Biochemist: The target is a bacterial ferredoxin: MADSEKQQSQLESMAAQVGVLDARRHIFLCCDQTKPKCCAPEAGLAAWDYLKRRLSELGLERAGILRTKANCLRVCLHGPVAVVYPDGVWYHSMTIDNIERVIQEHLIGGKVVAEFAFVERPLP

The starting design is a 73-residue minibinder: SMPDRIVARAESIVDGNDRDLDDITYMELLAALLRVKVRDPENPRYRRALFRFYVFMALMAESGESGFEFDLS

How does it sit?

Structural biologist: Its second helix lies across target F28, L73, Y85 and W90, its third meets the target's first helix and the following loop, and its tail pairs with a target strand around K69. These structures and outcomes all come from computer prediction, not from assays.

Biochemist: With that design as the baseline, what does L to H at binder position 50 do?

Structural biologist: L50 only grazes target V20, yet the mutant is predicted to bind far worse. It has no reliable pose, and so slight a contact doesn't explain the loss.

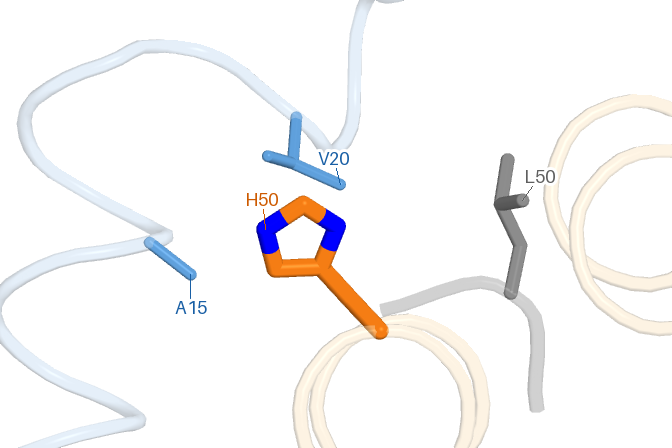
L to H at position 50 on the earlier pose, with the old side chain gray, the new one orange, and target A15 and V20 blue. The close-ups each come from a single predicted structure, whose polar contacts are dashed; only those that persist from model to model count as bonds in the text.

Biochemist: And D to P at position 22?

Structural biologist: Binder D22 forms a salt bridge with target R74. Predicted binding is much worse. Proline finds no lasting partner, and binder I24 loses target L73 and R74, suggesting that the lost charge or stiffer backbone unsettles this corner.

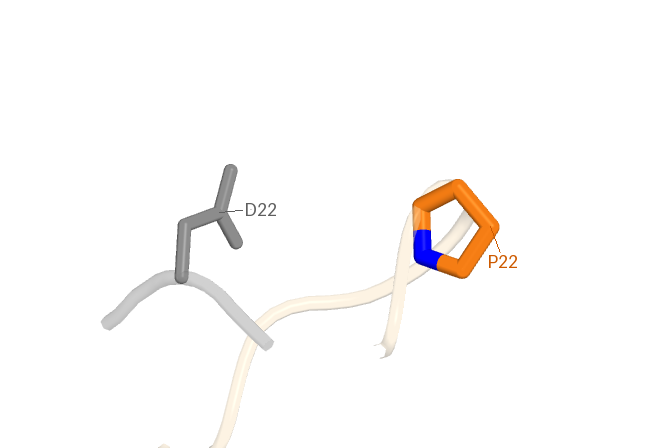
D to P at position 22, with the old binder laid onto the new pose.

Biochemist: What about A to E at position 31 with V to Y at 38?

Structural biologist: A31 rests against target Y85, and V38 against target R24. This pair is predicted to bind far worse, with no dependable placement. Both substitutions add bulk, so either might crowd the second helix off the surface.

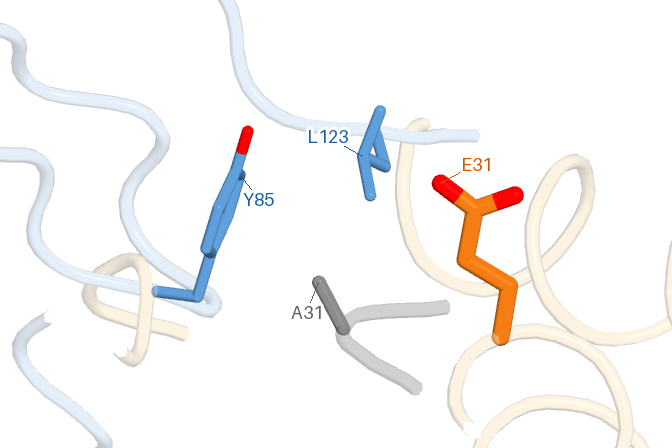
A to E at position 31 on the earlier pose, near target Y85 and L123.

Biochemist: A to L at position 31, plus Y to M at 54?

Structural biologist: Besides the alanine's contact with target Y85, this involves Y54, which lies against target V20 and L66. Binding is expected to be much worse, and the pose is uncertain. Leucine may be too large, or methionine may replace the flat ring poorly.

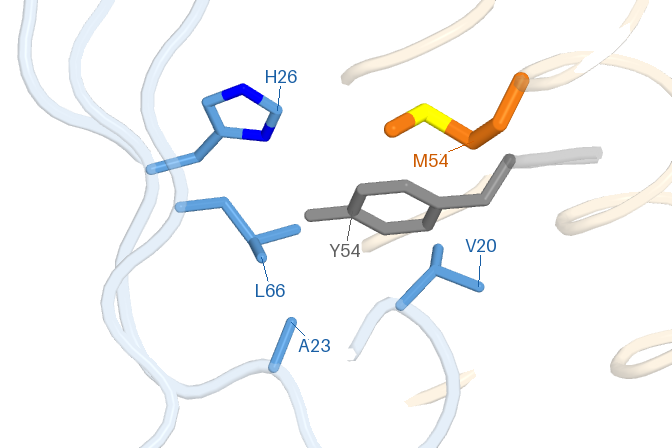
Y to M at position 54, with target V20, A23, H26 and L66.

Biochemist: How about M to P at position 27 and A to G at 31?

Structural biologist: M27 nestles among target F28, L73, V83, W90 and Y85, the last shared with binder A31. The mutant is predicted to bind far worse. No clear pose emerges; both new residues tend to destabilize helices, and proline lacks methionine's reach.

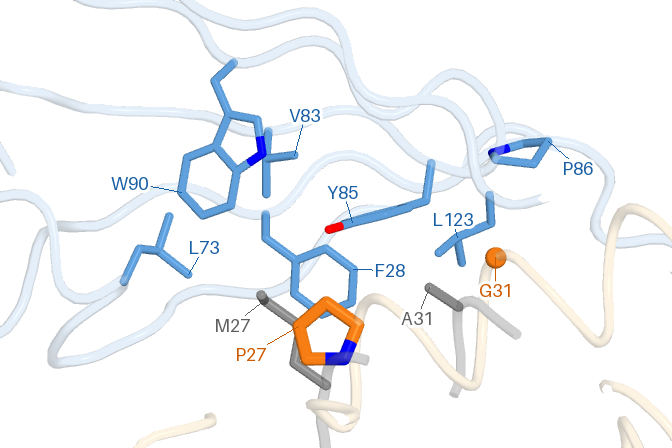
M to P at position 27 and A to G at 31, with target F28, L73, Y85 and W90.

Biochemist: L to I at position 34, with F to L at 70?

Structural biologist: L34 touches target A23, R24, R25 and P86, while F70 meets target T68. Modelled binding is far worse. L70 keeps its partner, but I34 retains only target A23 and R24, and binder M27 loses target V83 and W90. Branching nearer the backbone may shift the helix, though neither substitution is tested alone.

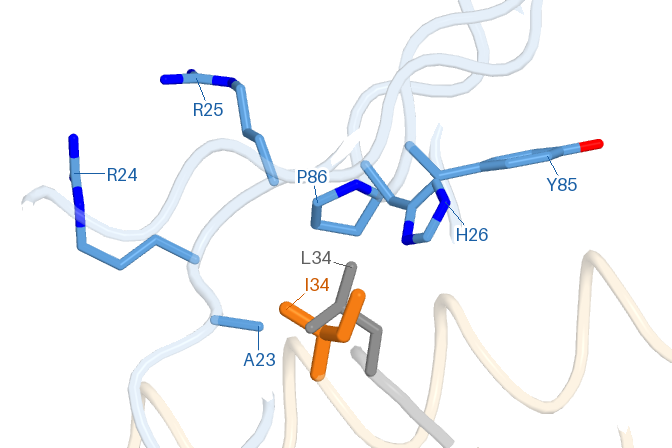
L to I at position 34, with target A23, R24, R25 and P86.

Biochemist: What of D to F at position 22, I to L at 24 and R to Q at 47?

Structural biologist: Binder D22 and I24 meet target R74, I24 also touches target L73, and R47 hydrogen-bonds to the target's L21 backbone. The trio is predicted to bind much worse and cannot be placed reliably. Losing the salt bridge is one plausible cause.

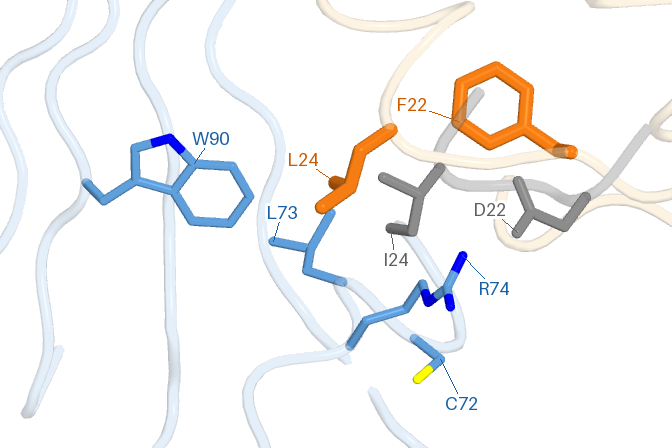
D to F at position 22 and I to L at 24, near target L73 and R74.

Biochemist: A to K at position 32, L to F at 34 and K to E at 37?

Structural biologist: A32 skims target L123, L34 sits between target A23 and P86, and K37 bonds to the backbone of target L21 and A23. Computed binding is far worse, without a trustworthy pose. Phenylalanine may not fit, and glutamate cannot donate lysine's hydrogen bonds.

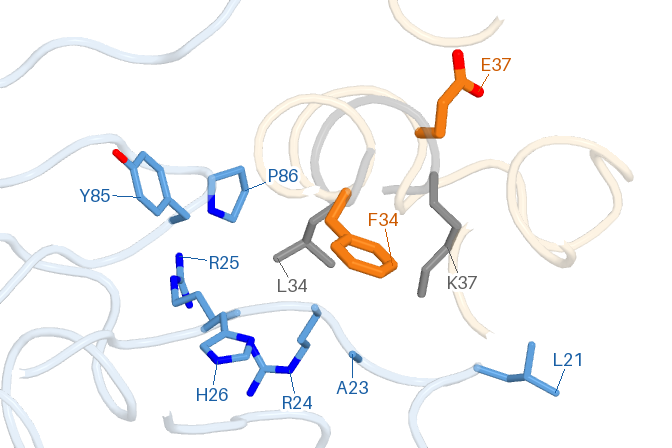
L to F at position 34 and K to E at 37 on the earlier pose, near target L21, A23 and P86.

Biochemist: V to A at position 55, with L to R at 59?

Structural biologist: V55 contacts target L11 and E12, and L59 target Q7 and L11. This mutant is predicted to bind better and becomes the baseline. Both new residues touch target L11, and binder E28 gains a salt bridge to target R121. Alanine may let the helix settle, or arginine may suit the polar surroundings.

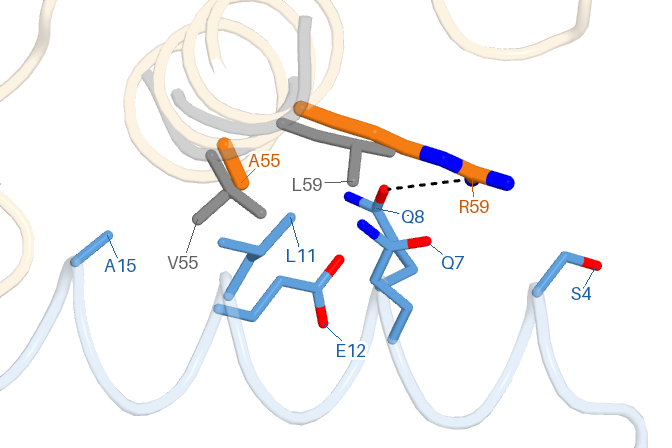
V to A at position 55 and L to R at 59, with target Q7, Q8, L11 and E12.

Biochemist: R to F at position 47 and F to I at 70?

Structural biologist: R47 now just brushes target L21, and F70 leans on target T68. The prediction is much worse binding, with no settled pose. Both mutants lacking F70 fare badly, hinting that its ring matters, but each carries another substitution.

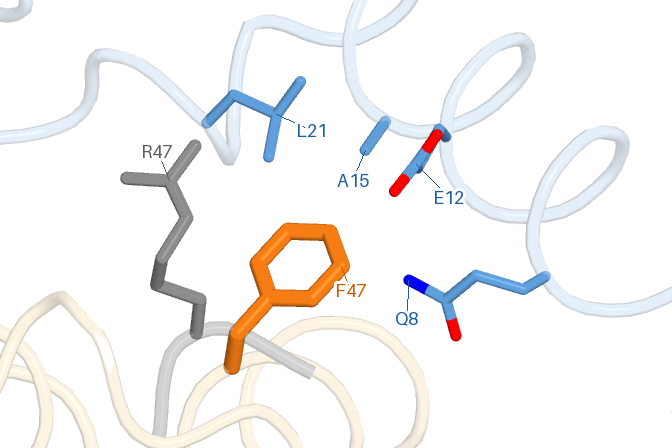
R to F at position 47, with target E12, A15 and L21.

Biochemist: R to K at position 39, L to E at 50 and D to E at 71?

Structural biologist: R39 has no regular partner, L50 now rests on target V20, and D71 pairs with target R67 near target E61. This one is predicted to bind far worse. E71 adds a salt bridge to target K52, but binder V38 loses target R24. E50 stays against target V20, where burying a charge may be costly.

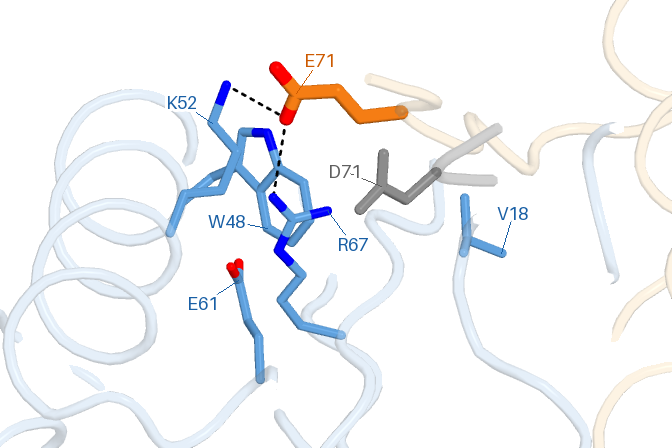
D to E at position 71, with target K52, E61 and R67.

Biochemist: M to V at position 2, plus A to W at 31?

Structural biologist: M2 hardly reaches target P124, while A31 faces target Y85. Expected binding is far worse, and no convincing pose appears. Tryptophan probably overfills the alanine's space.

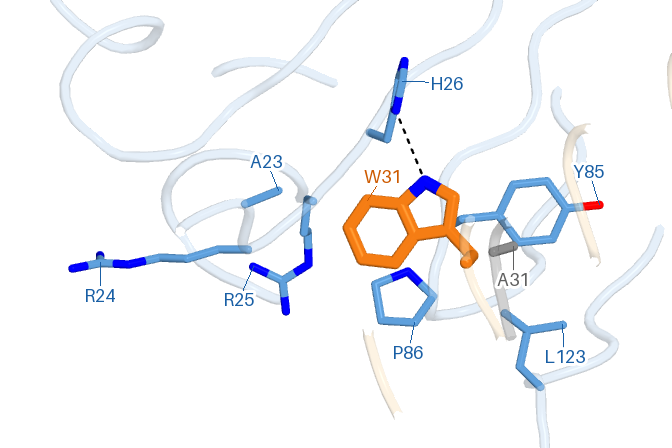
A to W at position 31, with target Y85, P86 and L123.

Biochemist: What does F to L at position 51 do?

Structural biologist: In the baseline, F51 touches target E12 and L21. The mutant is predicted to bind better, so it is carried forward. L51 contacts target A15, A16, V20 and L21, suggesting that a smaller aliphatic side chain fits this nonpolar patch more comfortably than a ring.

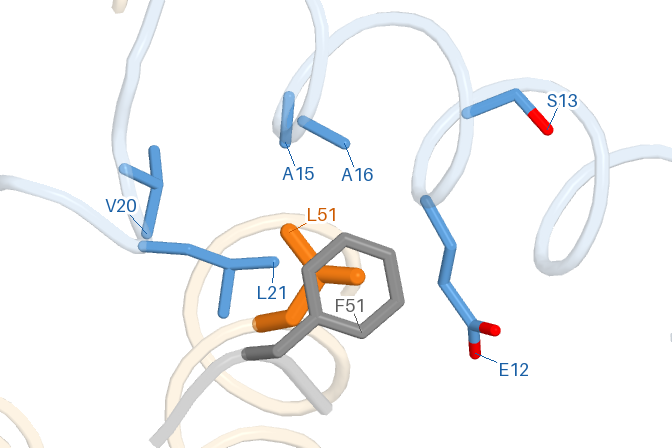
F to L at position 51, with target A15, A16, V20 and L21.

Biochemist: A to S at position 32, L to H at 50 and E to D at 69?

Structural biologist: A32 grazes target L123, L50 meets target V20, and E69 holds target K69 through a backbone hydrogen bond and a salt bridge. Predicted binding is better, and all three join the baseline. D69 keeps the backbone bond without the bridge, S32 and H50 make only glancing contacts, and binder R47 gains a salt bridge to target D22. Histidine alone hurt the starting design, so its effect apparently depends on the other substitutions.

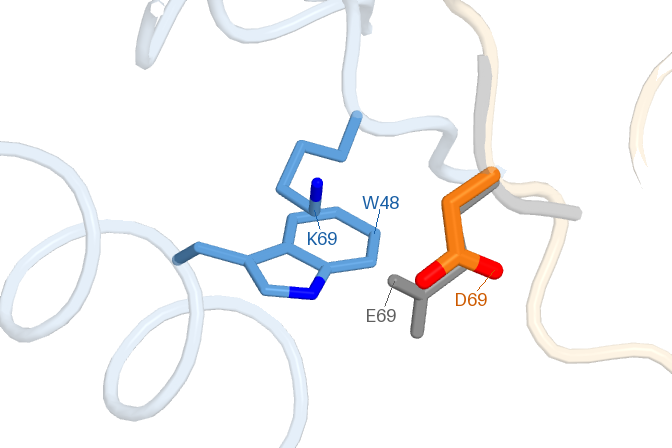
E to D at position 69, with target W48 and K69.

Biochemist: L to E at position 34, with D to S at 69?

Structural biologist: L34 still sits against target A23, R24, R25 and P86, and D69 against target K69. Together they are predicted to bind far worse. S69 preserves its contacts, whereas E34 hydrogen-bonds to target H26 but keeps only A23 of its former partners. Lost hydrophobic packing seems the likelier cause.

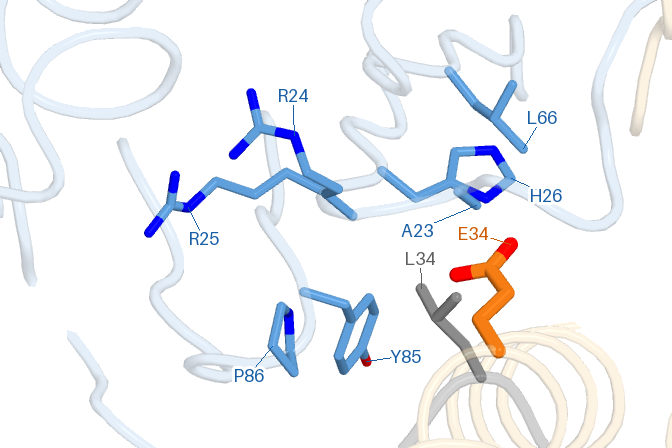
L to E at position 34, with target A23, H26 and P86.

Biochemist: And L to I at position 51?

Structural biologist: L51 covers target A15, A16, V20 and L21. Predicted binding is essentially unchanged, and the baseline stays. Isoleucine reaches the same residues, so this patch seems to accept either shape.

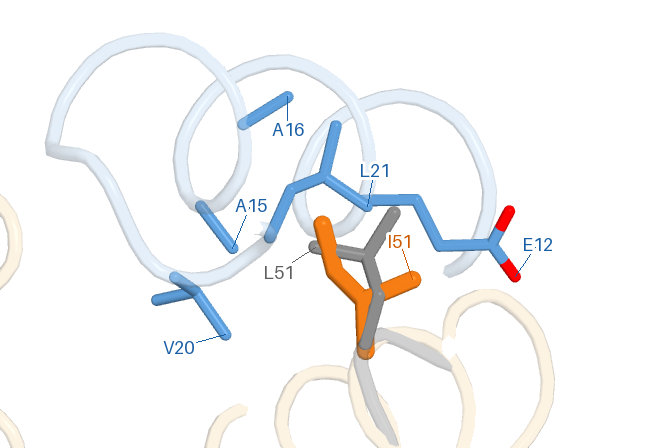
L to I at position 51, with target A15, A16, V20 and L21.

Biochemist: I to L at position 24, K to M at 37 and F to H at 56?

Structural biologist: I24 touches target L73 and R74, K37 bonds to the backbone of target V20, L21 and A23, and F56 skims target Q8. The mutant is predicted to bind about the same and isn't kept. L24 and H56 make faint contacts, while M37 lies against target L21 and A23, perhaps offsetting the lost hydrogen bonds.

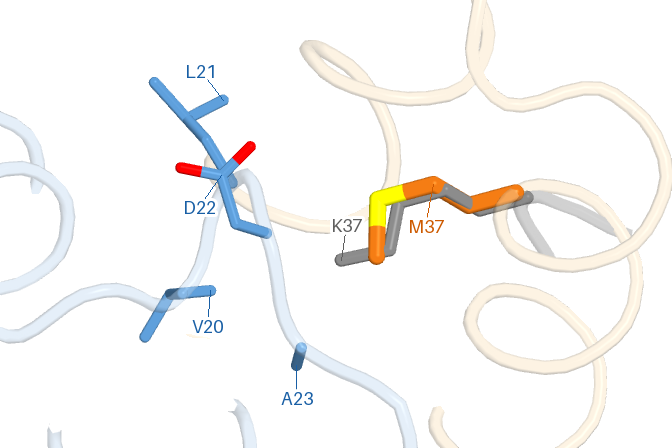
K to M at position 37, with target V20, L21 and A23.

Biochemist: A to P at position 58 and E to D at 62?

Structural biologist: Both original residues brush target L11, and E62 also target Q7. Modelled binding is worse. P58 still grazes that leucine, D62 has no stable contact, and binder R59 loses target Q7 and Q8. Proline may distort the third helix.

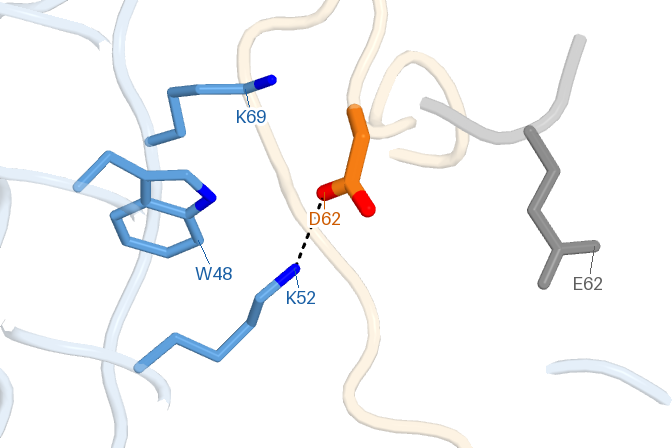
E to D at position 62 near target W48, K52 and K69, with the old binder laid onto the new pose.

Biochemist: I to L at position 24, with E to L at 65?

Structural biologist: I24 meets target L73 and R74, and E65 has no consistent partner. Computed binding is much the same, so the baseline stands. L24 keeps both contacts and L65 gains none, which may explain the tolerance.

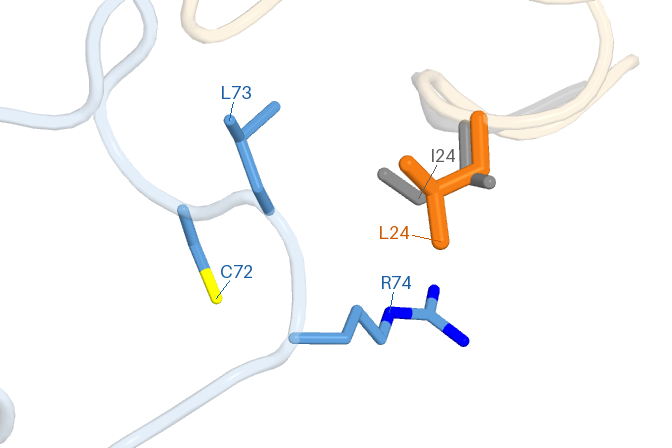
I to L at position 24, with target C72, L73 and R74.

Biochemist: Which design comes out best?

Structural biologist: This one, predicted to bind far better than the start, with a confidently modelled interface: SMPDRIVARAESIVDGNDRDLDDITYMELLASLLRVKVRDPENPRYRRAHLRFYAFMARMAESGESGFDFDLS

It carries A to S at position 32, L to H at 50, F to L at 51, V to A at 55, L to R at 59 and E to D at 69.

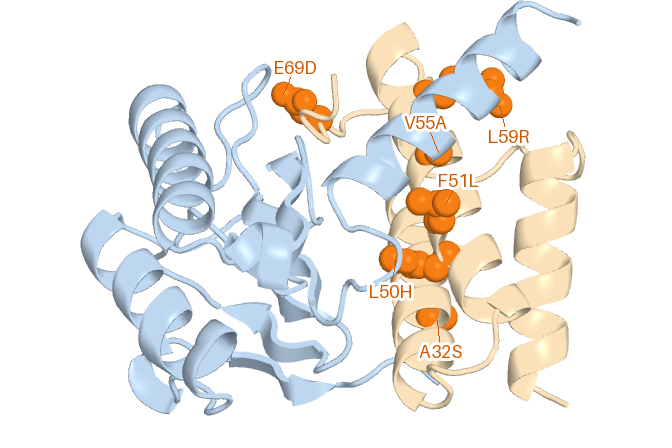
The final complex, with the target pale blue, the binder pale orange and the substituted side chains as orange spheres.

Biochemist: So what does this target want from a binder?

Structural biologist: The predictions favor well-fitted nonpolar side chains: methionine at 27 against target F28 and W90, alanine at 31 against target Y85, leucine at 34, and leucine or isoleucine at 51 beside target V20. Alanine at 55 and arginine at 59 are favored as a pair. The best design also keeps aromatic rings at 54, 68 and 70, aspartates at 22 and 71 facing target R74 and R67, and the tail's backbone pairing.

They disfavor proline at 22 or in the contacting helices, bulk at 31, and charge or altered shape at 34, although most of those warnings come from combined substitutions.